Engineer: The target is a fimbrial protein from Enterobacter hormaechei, possibly just one domain of it, and the site is a patch of strands and adjoining loops. The binder is a nanobody, and both chains are numbered sequentially.

Target sequence: MADFDLLLTNCPAGTTKVTAIVSGTPDTQDATAWKNSGTSDNTALRIASRDRSQTVAPGDSLAQNVNISTRSASFLLSARMFTPQGSATAGTFQSVINVDFTWQ

Starting nanobody: QVKLQQSGGGLVQPGGSLRLSCAASESITIVDRMGWYRQAPGNQRELVATINALGYTNYADSVKGRFTISRDNAKNTVYLQMNNLEPGDTAVYYCNLLRWRTLPDREDYWGQGTQVTVSS

Predicted starting complex, target first:
């Protein structure tokens, strides 16, 4: 399990919120998880909030406040590989996640 | 509280079609993802299809090519067009709205469920 941030700087002046729309291919066994495009079978990527209380799935639109004085925003996230049905095979792991941002 | 009102289920022969509807009591916003899930007796609830405010869709492999999720923003309604229905599609179908507030705050809303029965 690894923590990571989506850090935005130089947000447009006067904005107070930002939305991150995440897209990609869901895992065939667990549609809330992200498909491995690598060679390891029965592996997928779980993305969650930093505190791990909420799963972030393909097609979600995450929101965060923009700090008006610094013109920045952060999405605090975590990621882990896992086996949706157990018994992963040896191989490579890769998952591509597209993120689109809009400011309000 | 967002309320989700479902309609459109029923009994149909294999190969038939049904269209499910789900109307939200509030405007659907860019932070909302709408979806359809289903649950057959003795099984876990499974994802069928999702659509976000920008129109990105995801489908379960078992329904891809047969089912289409769509939305009518003016009516705050999401639809599931189900074609070429099979007995394995028999389940209670649930509409879902997932609303992200500020990460990590998330709200899930569920419709009341509608029975779809495909019998030969």
């Amino acid at each position: 399990m690894a923590d990571f941030d989506l850090l935005l700087t130089n947000c447009p002046a006067g904005t107070t919120k930002v939305t991150a729309i995440v897209s990609g291919t869901p895992d065939t066994q667990d549609a809330t998880a992200w498909k491995n495009s690598g060679t390891s079978d029965n592996t997928a990527l779980r993305i969650a909030s930093r505190d791990r209380s909420q799963t972030v799935a393909p097609g979600d639109s995450l929101a965060q406040n923009v700090n008006i004085s610094t013109r920045s925003a952060s999405f605090l996230l975590s990621a882990r590989m896992f086996t949706p049905q157990g018994s992963a095979t040896a191989g490579t792991f890769q998952s591509v996640i597209n993120v689109d941002f809009t400011w309000q | 509280q967002v309320k989700l009102q479902q309609s459109g289920g029923g009994l149909v022969q294999p190969g038939g079609s049904l269209r499910l509807s789900c109307a939200a009591s509030e405007s659907i916003t860019i932070v909302d993802r709408m979806g359809w899930y289903r649950q057959a007796p003795g099984n876990q609830r499974e994802l069928v299809a999702t659509i976000n405010a920008l129109g990105y869709t995801n489908y379960a492999d078992s329904v891809k090519g047969r089912f289409t999720i769509s939305r009518d923003n003016a009516k705050n309604t999401v639809y599931l067009q189900m074609n070429n229905l099979e007995p394995g599609d028999t389940a209670v179908y649930y509409c879902n709205l997932l609303r992200w507030r500020t990460l990590p705050d998330r709200e899930d809303y569920w419709g009341q469920g509608t029975q779809v029965t495909v019998s030969s």

Where do they meet?

Analyst: Every structure and binding effect here is predicted from modelled interfaces, not measured. The nanobody's CDR1 reaches target Thr19, Ile21, Asp60 and Ser61, and CDR2 lies by Ile21, Pro26, Pro58 and Gly59. CDR3 covers much of the target's Gln54 to Gln64 stretch, plus Phe75 and Leu77.

Engineer: The first candidate has glutamine in place of binder Ile30 and tyrosine in place of Arg33. Does that weaken or strengthen the grip?

Analyst: It greatly weakens the predicted grip, and no reliable pose emerges. Ile30 rests against target Thr19 and Ile21, while Arg33 forms a salt bridge with target Asp60. Glutamine is more polar and tyrosine has no positive charge, so either could be responsible.

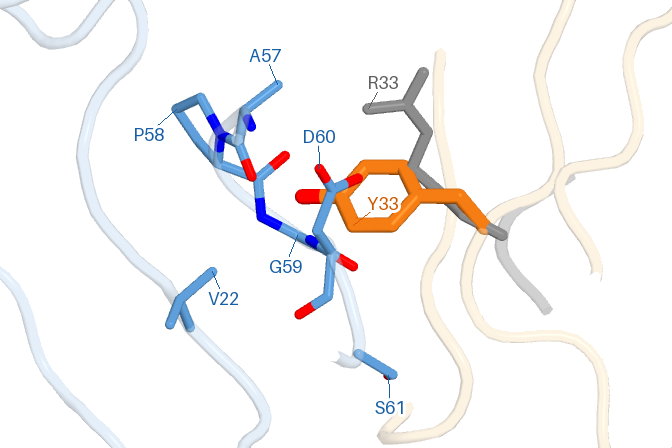
Tyrosine in place of Arg33, overlaid on the earlier pose near target Pro58, Gly59 and Asp60, with the old side chain gray, the new one orange and target residues blue. Only one of the repeated predictions is pictured each time, with dashes for its possible hydrogen bonds; only those that persist from model to model count as bonds in the text.

Engineer: Which way does affinity move with threonine in place of Asn58 and arginine in place of Trp100?

Analyst: Sharply downward in the prediction, with no trustworthy placement. Asn58 touches target Pro26 and hydrogen-bonds to the Pro58 backbone. Trp100 spreads over target Gln54 to Val56 and Asp60 to Leu62, hydrogen-bonding to Asp60. Arginine probably cannot stand in for that broad ring, though threonine may share the blame.

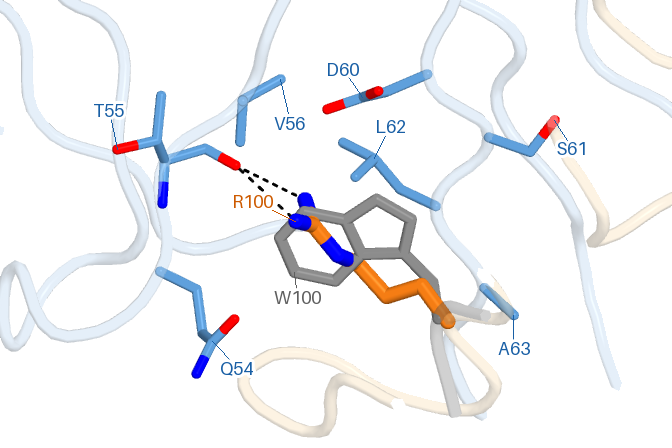
Arginine in place of Trp100, with target Gln54 to Val56 and Asp60 to Ala63.

Engineer: Should I prioritize lysine in place of Leu103 with serine in place of Arg106?

Analyst: No, predicted binding falls steeply and the pose is uncertain. Leu103 nestles against target Ser49, Phe75 and Leu77, a largely greasy patch where a charge is likely unwelcome. Serine is also probably too short for Arg106's hydrogen bonds to target Gln54 and the Thr55 backbone.

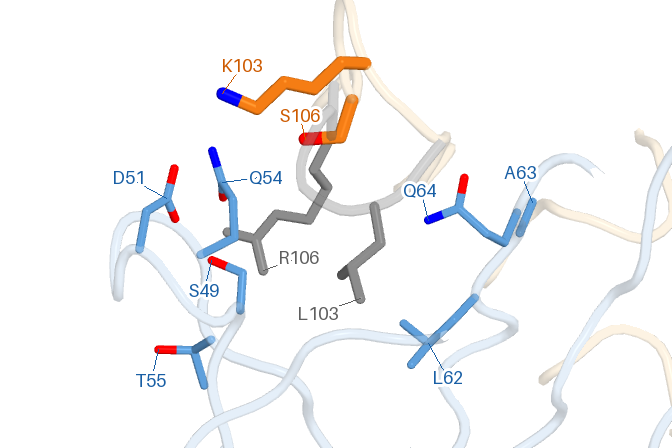
Lysine in place of Leu103 and serine in place of Arg106, overlaid on the earlier pose near target Ser49, Gln54 and Thr55.

Engineer: With valine in place of Tyr56 and histidine in place of Leu98, is binding tighter or looser?

Analyst: Much looser, as modelled, and the binder finds no convincing position. Tyr56 only grazes target Asp100, and Leu98 only grazes target Asp60, so the contacts do not explain the loss.

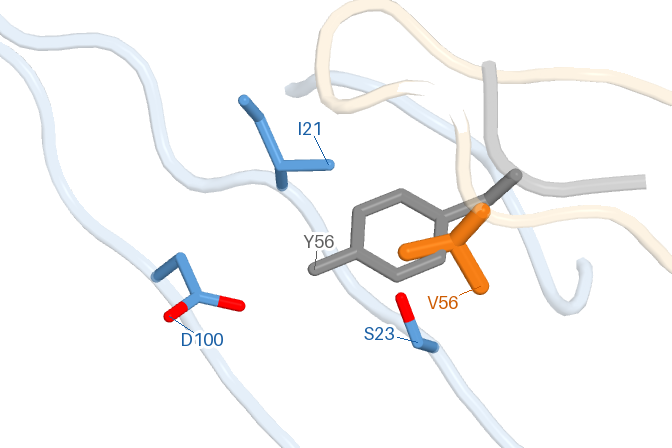
Valine in place of Tyr56, with target Ile21, Ser23 and Asp100.

Engineer: What do glutamine in place of binder Thr102 and phenylalanine in place of Leu103 do to the grip?

Analyst: They strengthen the predicted grip, and this becomes the working design. Where threonine leans on target Gln64, the longer glutamine reaches Asn65 and hydrogen-bonds to it. Phe103 keeps leucine's contacts, including backbone bonds to target Ala63 and Gln64, and adds Val56 and Leu62. The ring plausibly fills the patch better, but either replacement could supply the gain.

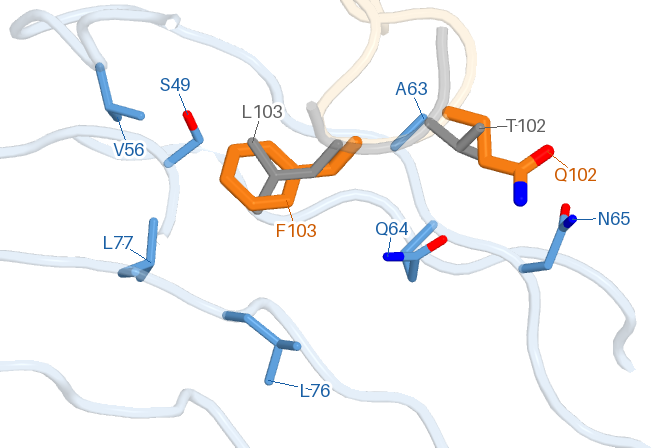
Phenylalanine in place of Leu103 and glutamine in place of Thr102, with target Val56, Gln64, Asn65 and Leu77.

Engineer: Where does affinity go with histidine in place of both Tyr56 and Phe103?

Analyst: Predicted affinity drops far below the working design's, without a dependable pose. Tyr56 only brushes target Ser23 and Asp100, whereas Phe103 is surrounded by target Val56, Leu62, Phe75 and Leu77. A smaller, polar ring among those hydrophobic residues is the likelier problem.

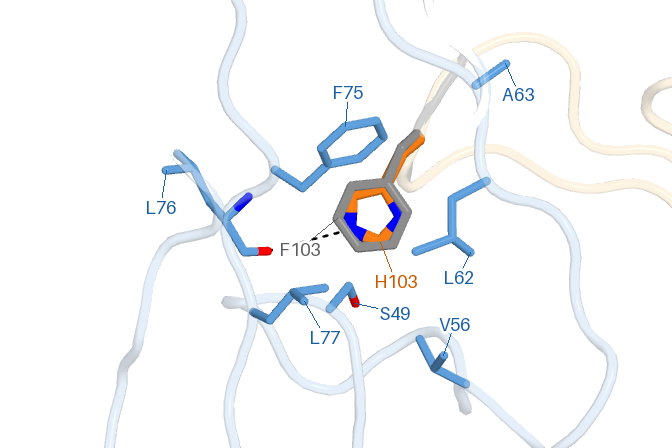
Histidine in place of Phe103, with target Val56, Leu62, Phe75 and Leu77.

Engineer: Is tryptophan in place of Pro104 with glutamate in place of Arg106 worth prioritizing?

Analyst: No, expected binding is far weaker, and the placement is unresolved. Pro104 hardly meets target Ser49 and Gln54, but its rigidity may shape CDR3. Glutamate, meanwhile, cannot donate hydrogen bonds as Arg106 does to target Gln54 and Thr55.

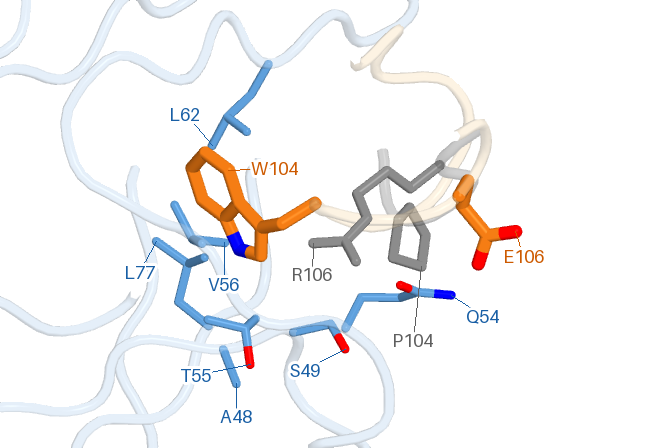
Tryptophan in place of Pro104 and glutamate in place of Arg106, overlaid on the earlier pose near target Ser49, Gln54 and Thr55.

Engineer: Does glutamate in place of Arg101 with methionine in place of Arg106 bind more tightly or more loosely?

Analyst: Neither; it is predicted to bind about as well, so the working design stays. Arg101 skims target Lys17 and Ala63, while Glu101 bonds to Lys17 through its backbone. Met106 still touches target Gln54 but loses arginine's hydrogen bonds. The pose shifts, giving up target Pro26, Thr28 and Ala31, while binder Arg33 and Asn52 gain hydrogen bonds that may compensate.

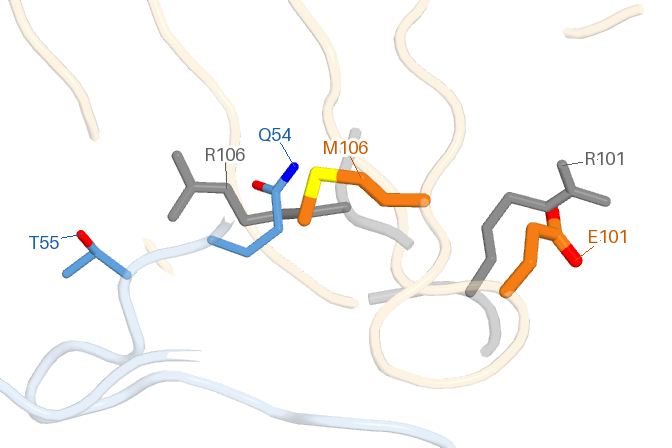
Methionine in place of Arg106 and glutamate in place of Arg101, with target Gln54 and Thr55.

Engineer: How does the grip change with lysine in place of Arg33 and proline in place of Arg101?

Analyst: The modelled grip strengthens, and both join the working design. Lys33 keeps the salt bridge to target Asp60, fits against Gly59 and hydrogen-bonds to the Pro58 backbone. Pro101 gains a backbone bond to target Lys17, and neighboring Trp100 pairs its backbone with target Ala63, although Arg106 loses its bond to Gln54. Proline may steady the loop, but its share cannot be separated from lysine's.

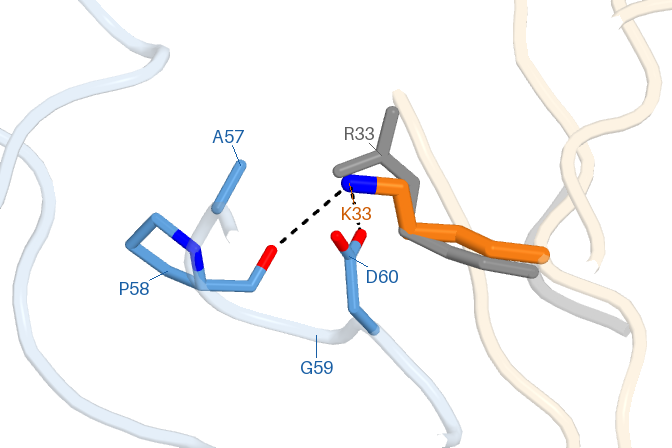
Lysine in place of Arg33, with target Ala57 to Asp60.

Engineer: Which direction does affinity take with histidine in place of Tyr56 and arginine in place of Leu98?

Analyst: Upward, by prediction, so both are carried forward. Leucine scarcely reaches target Asp60, whereas Arg98 forms a salt bridge with it alongside Lys33. His56 only brushes target Ser23 and Gly24, losing the hydrogen bond tyrosine makes to the Gly24 backbone in the previous design. Arg106 regains its bond to target Gln54, and Phe103 lets go of Val56. The new charge pair is the likeliest benefit, though it is not isolated.

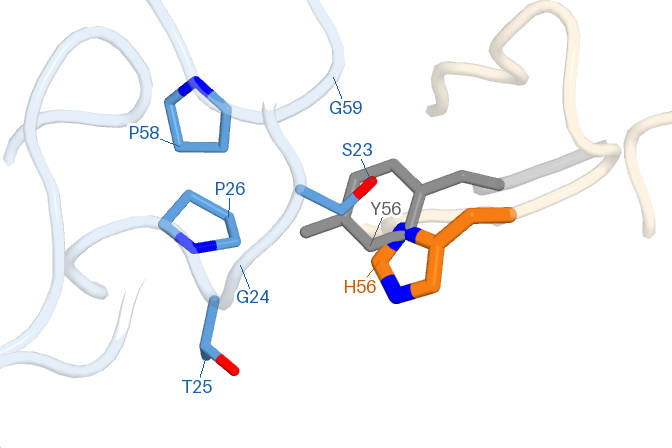
Histidine in place of Tyr56, with target Ser23 to Pro26.

Engineer: Should tyrosine in place of Phe103 with asparagine in place of Arg106 be a priority?

Analyst: No, predicted binding falls a long way. Tyr103 keeps the ring's packing and hydrogen-bonds to the target Leu76 backbone, but loses the backbone bond to Gln64. Asn106 holds target Gln54 but not Thr55, and Arg98's salt bridge disappears. The new hydrogen bond apparently does not repay those losses.

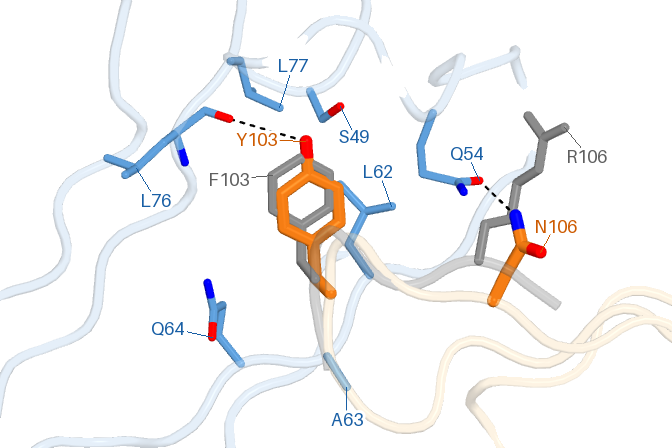
Tyrosine in place of Phe103 and asparagine in place of Arg106, with target Gln54, Gln64 and Leu76.

Engineer: Is a candidate with valine in place of Arg98 and isoleucine in place of Phe103 tighter or looser than the working design?

Analyst: Far looser, in the prediction. Valine loses the salt bridge to target Asp60 and makes no lasting contact. Ile103 leaves the Phe75 and Leu77 patch for target Lys17 and Ala63, giving up its backbone bonds. Being hydrophobic may not suffice here; isoleucine's branching near the backbone could hinder the fit.

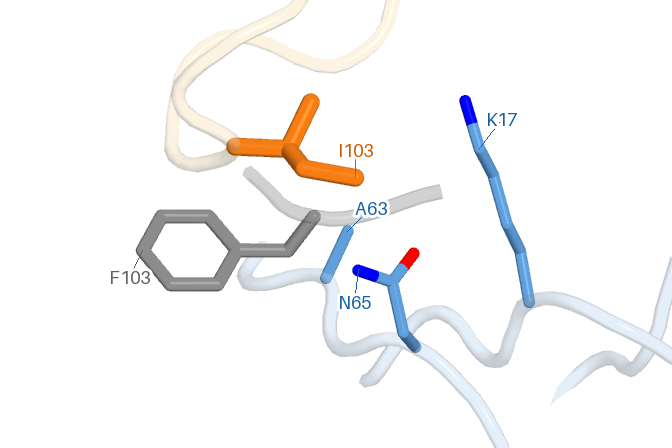
Isoleucine in place of Phe103, with the old binder overlaid on the new pose near target Lys17, Ala63 and Asn65.

Engineer: Do phenylalanine in place of Leu54 and threonine in place of Pro101 weaken or strengthen the grip?

Analyst: They weaken the computed grip considerably. Leu54 touches target Ile21 and Asp100, while the bulkier ring keeps only Ile21. Thr101 lacks proline's backbone bond to target Lys17, and Trp100 loses its pairing with target Ala63. That fits the idea that proline holds CDR3 in shape, without proving it.

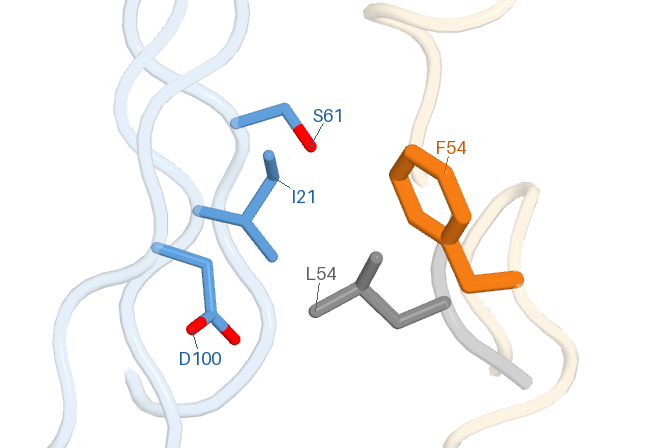
Phenylalanine in place of Leu54, with target Ile21, Ser61 and Asp100.

Engineer: Which way does affinity move with aspartate in place of Ile30 and proline in place of Arg106?

Analyst: Steeply downward, as predicted, with no credible pose. Ile30 now contributes a backbone bond to target Ser61, which aspartate could in principle keep, though its charge may be unwelcome. Proline cannot make Arg106's bonds to target Gln54 and Thr55, and may distort the loop.

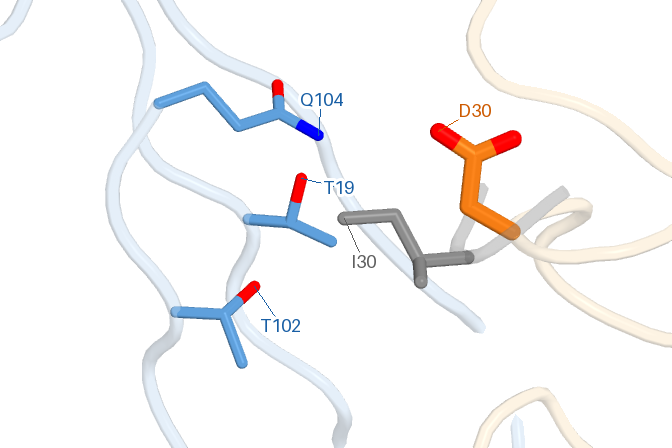
Aspartate in place of Ile30, overlaid on the earlier pose near target Thr19, Thr102 and Gln104.

Engineer: Should I prioritize asparagine in place of Trp100 with methionine in place of Pro101?

Analyst: No, modelled binding is much poorer. Tryptophan's broad coverage and its bonds to target Asp60 and Ala63 give way to a hydrogen bond with the Ser61 backbone. Met101 just grazes target Lys17 and Ala63, losing proline's backbone bond. The uncovered surface is probably the main cost.

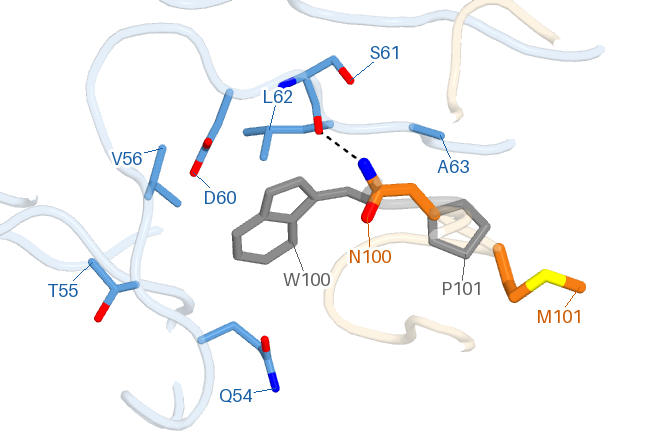
Asparagine in place of Trp100 and methionine in place of Pro101, with target Gln54 to Val56 and Asp60 to Ala63.

Engineer: Does tyrosine in place of Ile30 with phenylalanine in place of Gln102 bind more tightly or more loosely?

Analyst: Much more loosely, by prediction. Tyr30 reaches target Thr19 and hydrogen-bonds to Gln104, but loses the backbone bond to Ser61. Phe102 touches target Asn65 without glutamine's hydrogen bond, and Pro101 loses its bond to target Lys17. The added bulk seems a poor trade for those bonds.

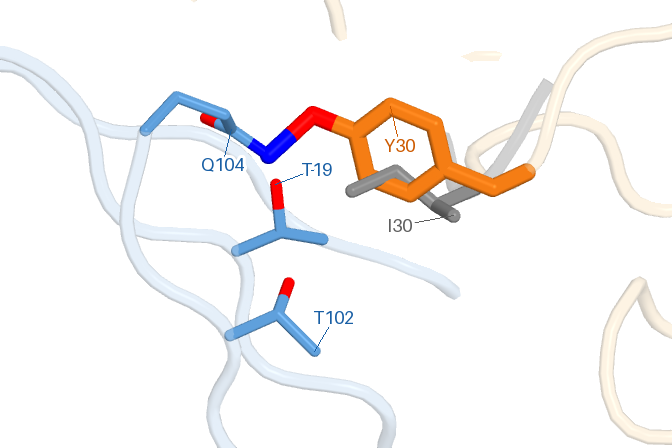
Tyrosine in place of Ile30, with target Thr19, Thr102 and Gln104.

Engineer: Which design is best overall?

Analyst: The working design carrying Lys33, His56, Arg98, Pro101, Gln102 and Phe103. It is predicted to bind far better than the start, with moderate confidence in its interface.

Final sequence: QVKLQQSGGGLVQPGGSLRLSCAASESITIVDKMGWYRQAPGNQRELVATINALGHTNYADSVKGRFTISRDNAKNTVYLQMNNLEPGDTAVYYCNLRRWPQFPDREDYWGQGTQVTVSS

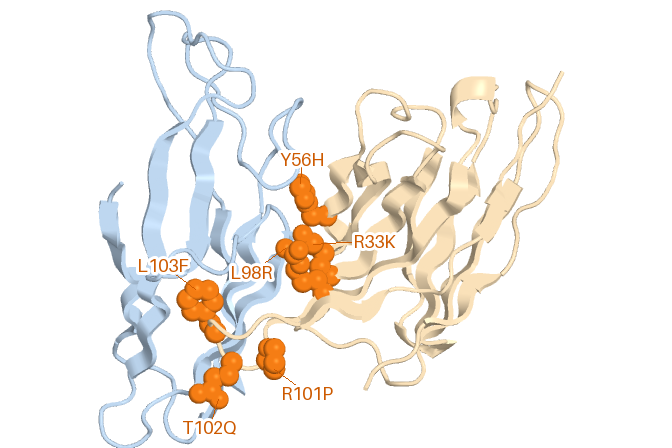
The whole final complex, with the target pale blue, the binder pale orange and side chains that differ from the start as orange spheres.

Engineer: So what does this target want from a binder?

Analyst: The predictions favor tryptophan at binder position 100, covering the surface around target Val56 and Leu62, and phenylalanine at 103 against target Phe75 and Leu77. They favor positive side chains at 33 and 98 for target Asp60, proline at 101, and glutamine at 102 to hydrogen-bond with target Asn65. Backbone bonds to target Lys17, Ser61, Ala63 and Gln64 look worth preserving, as do binder Ile30 and Leu54. Arginine suits 106, although one candidate with methionine there holds level.

Every candidate changes residues in pairs, so individual effects remain inferences. With that caution, the predictions argue against charged, polar or beta-branched residues at 103, giving up the ring at 100, and removing positive charge beside target Asp60.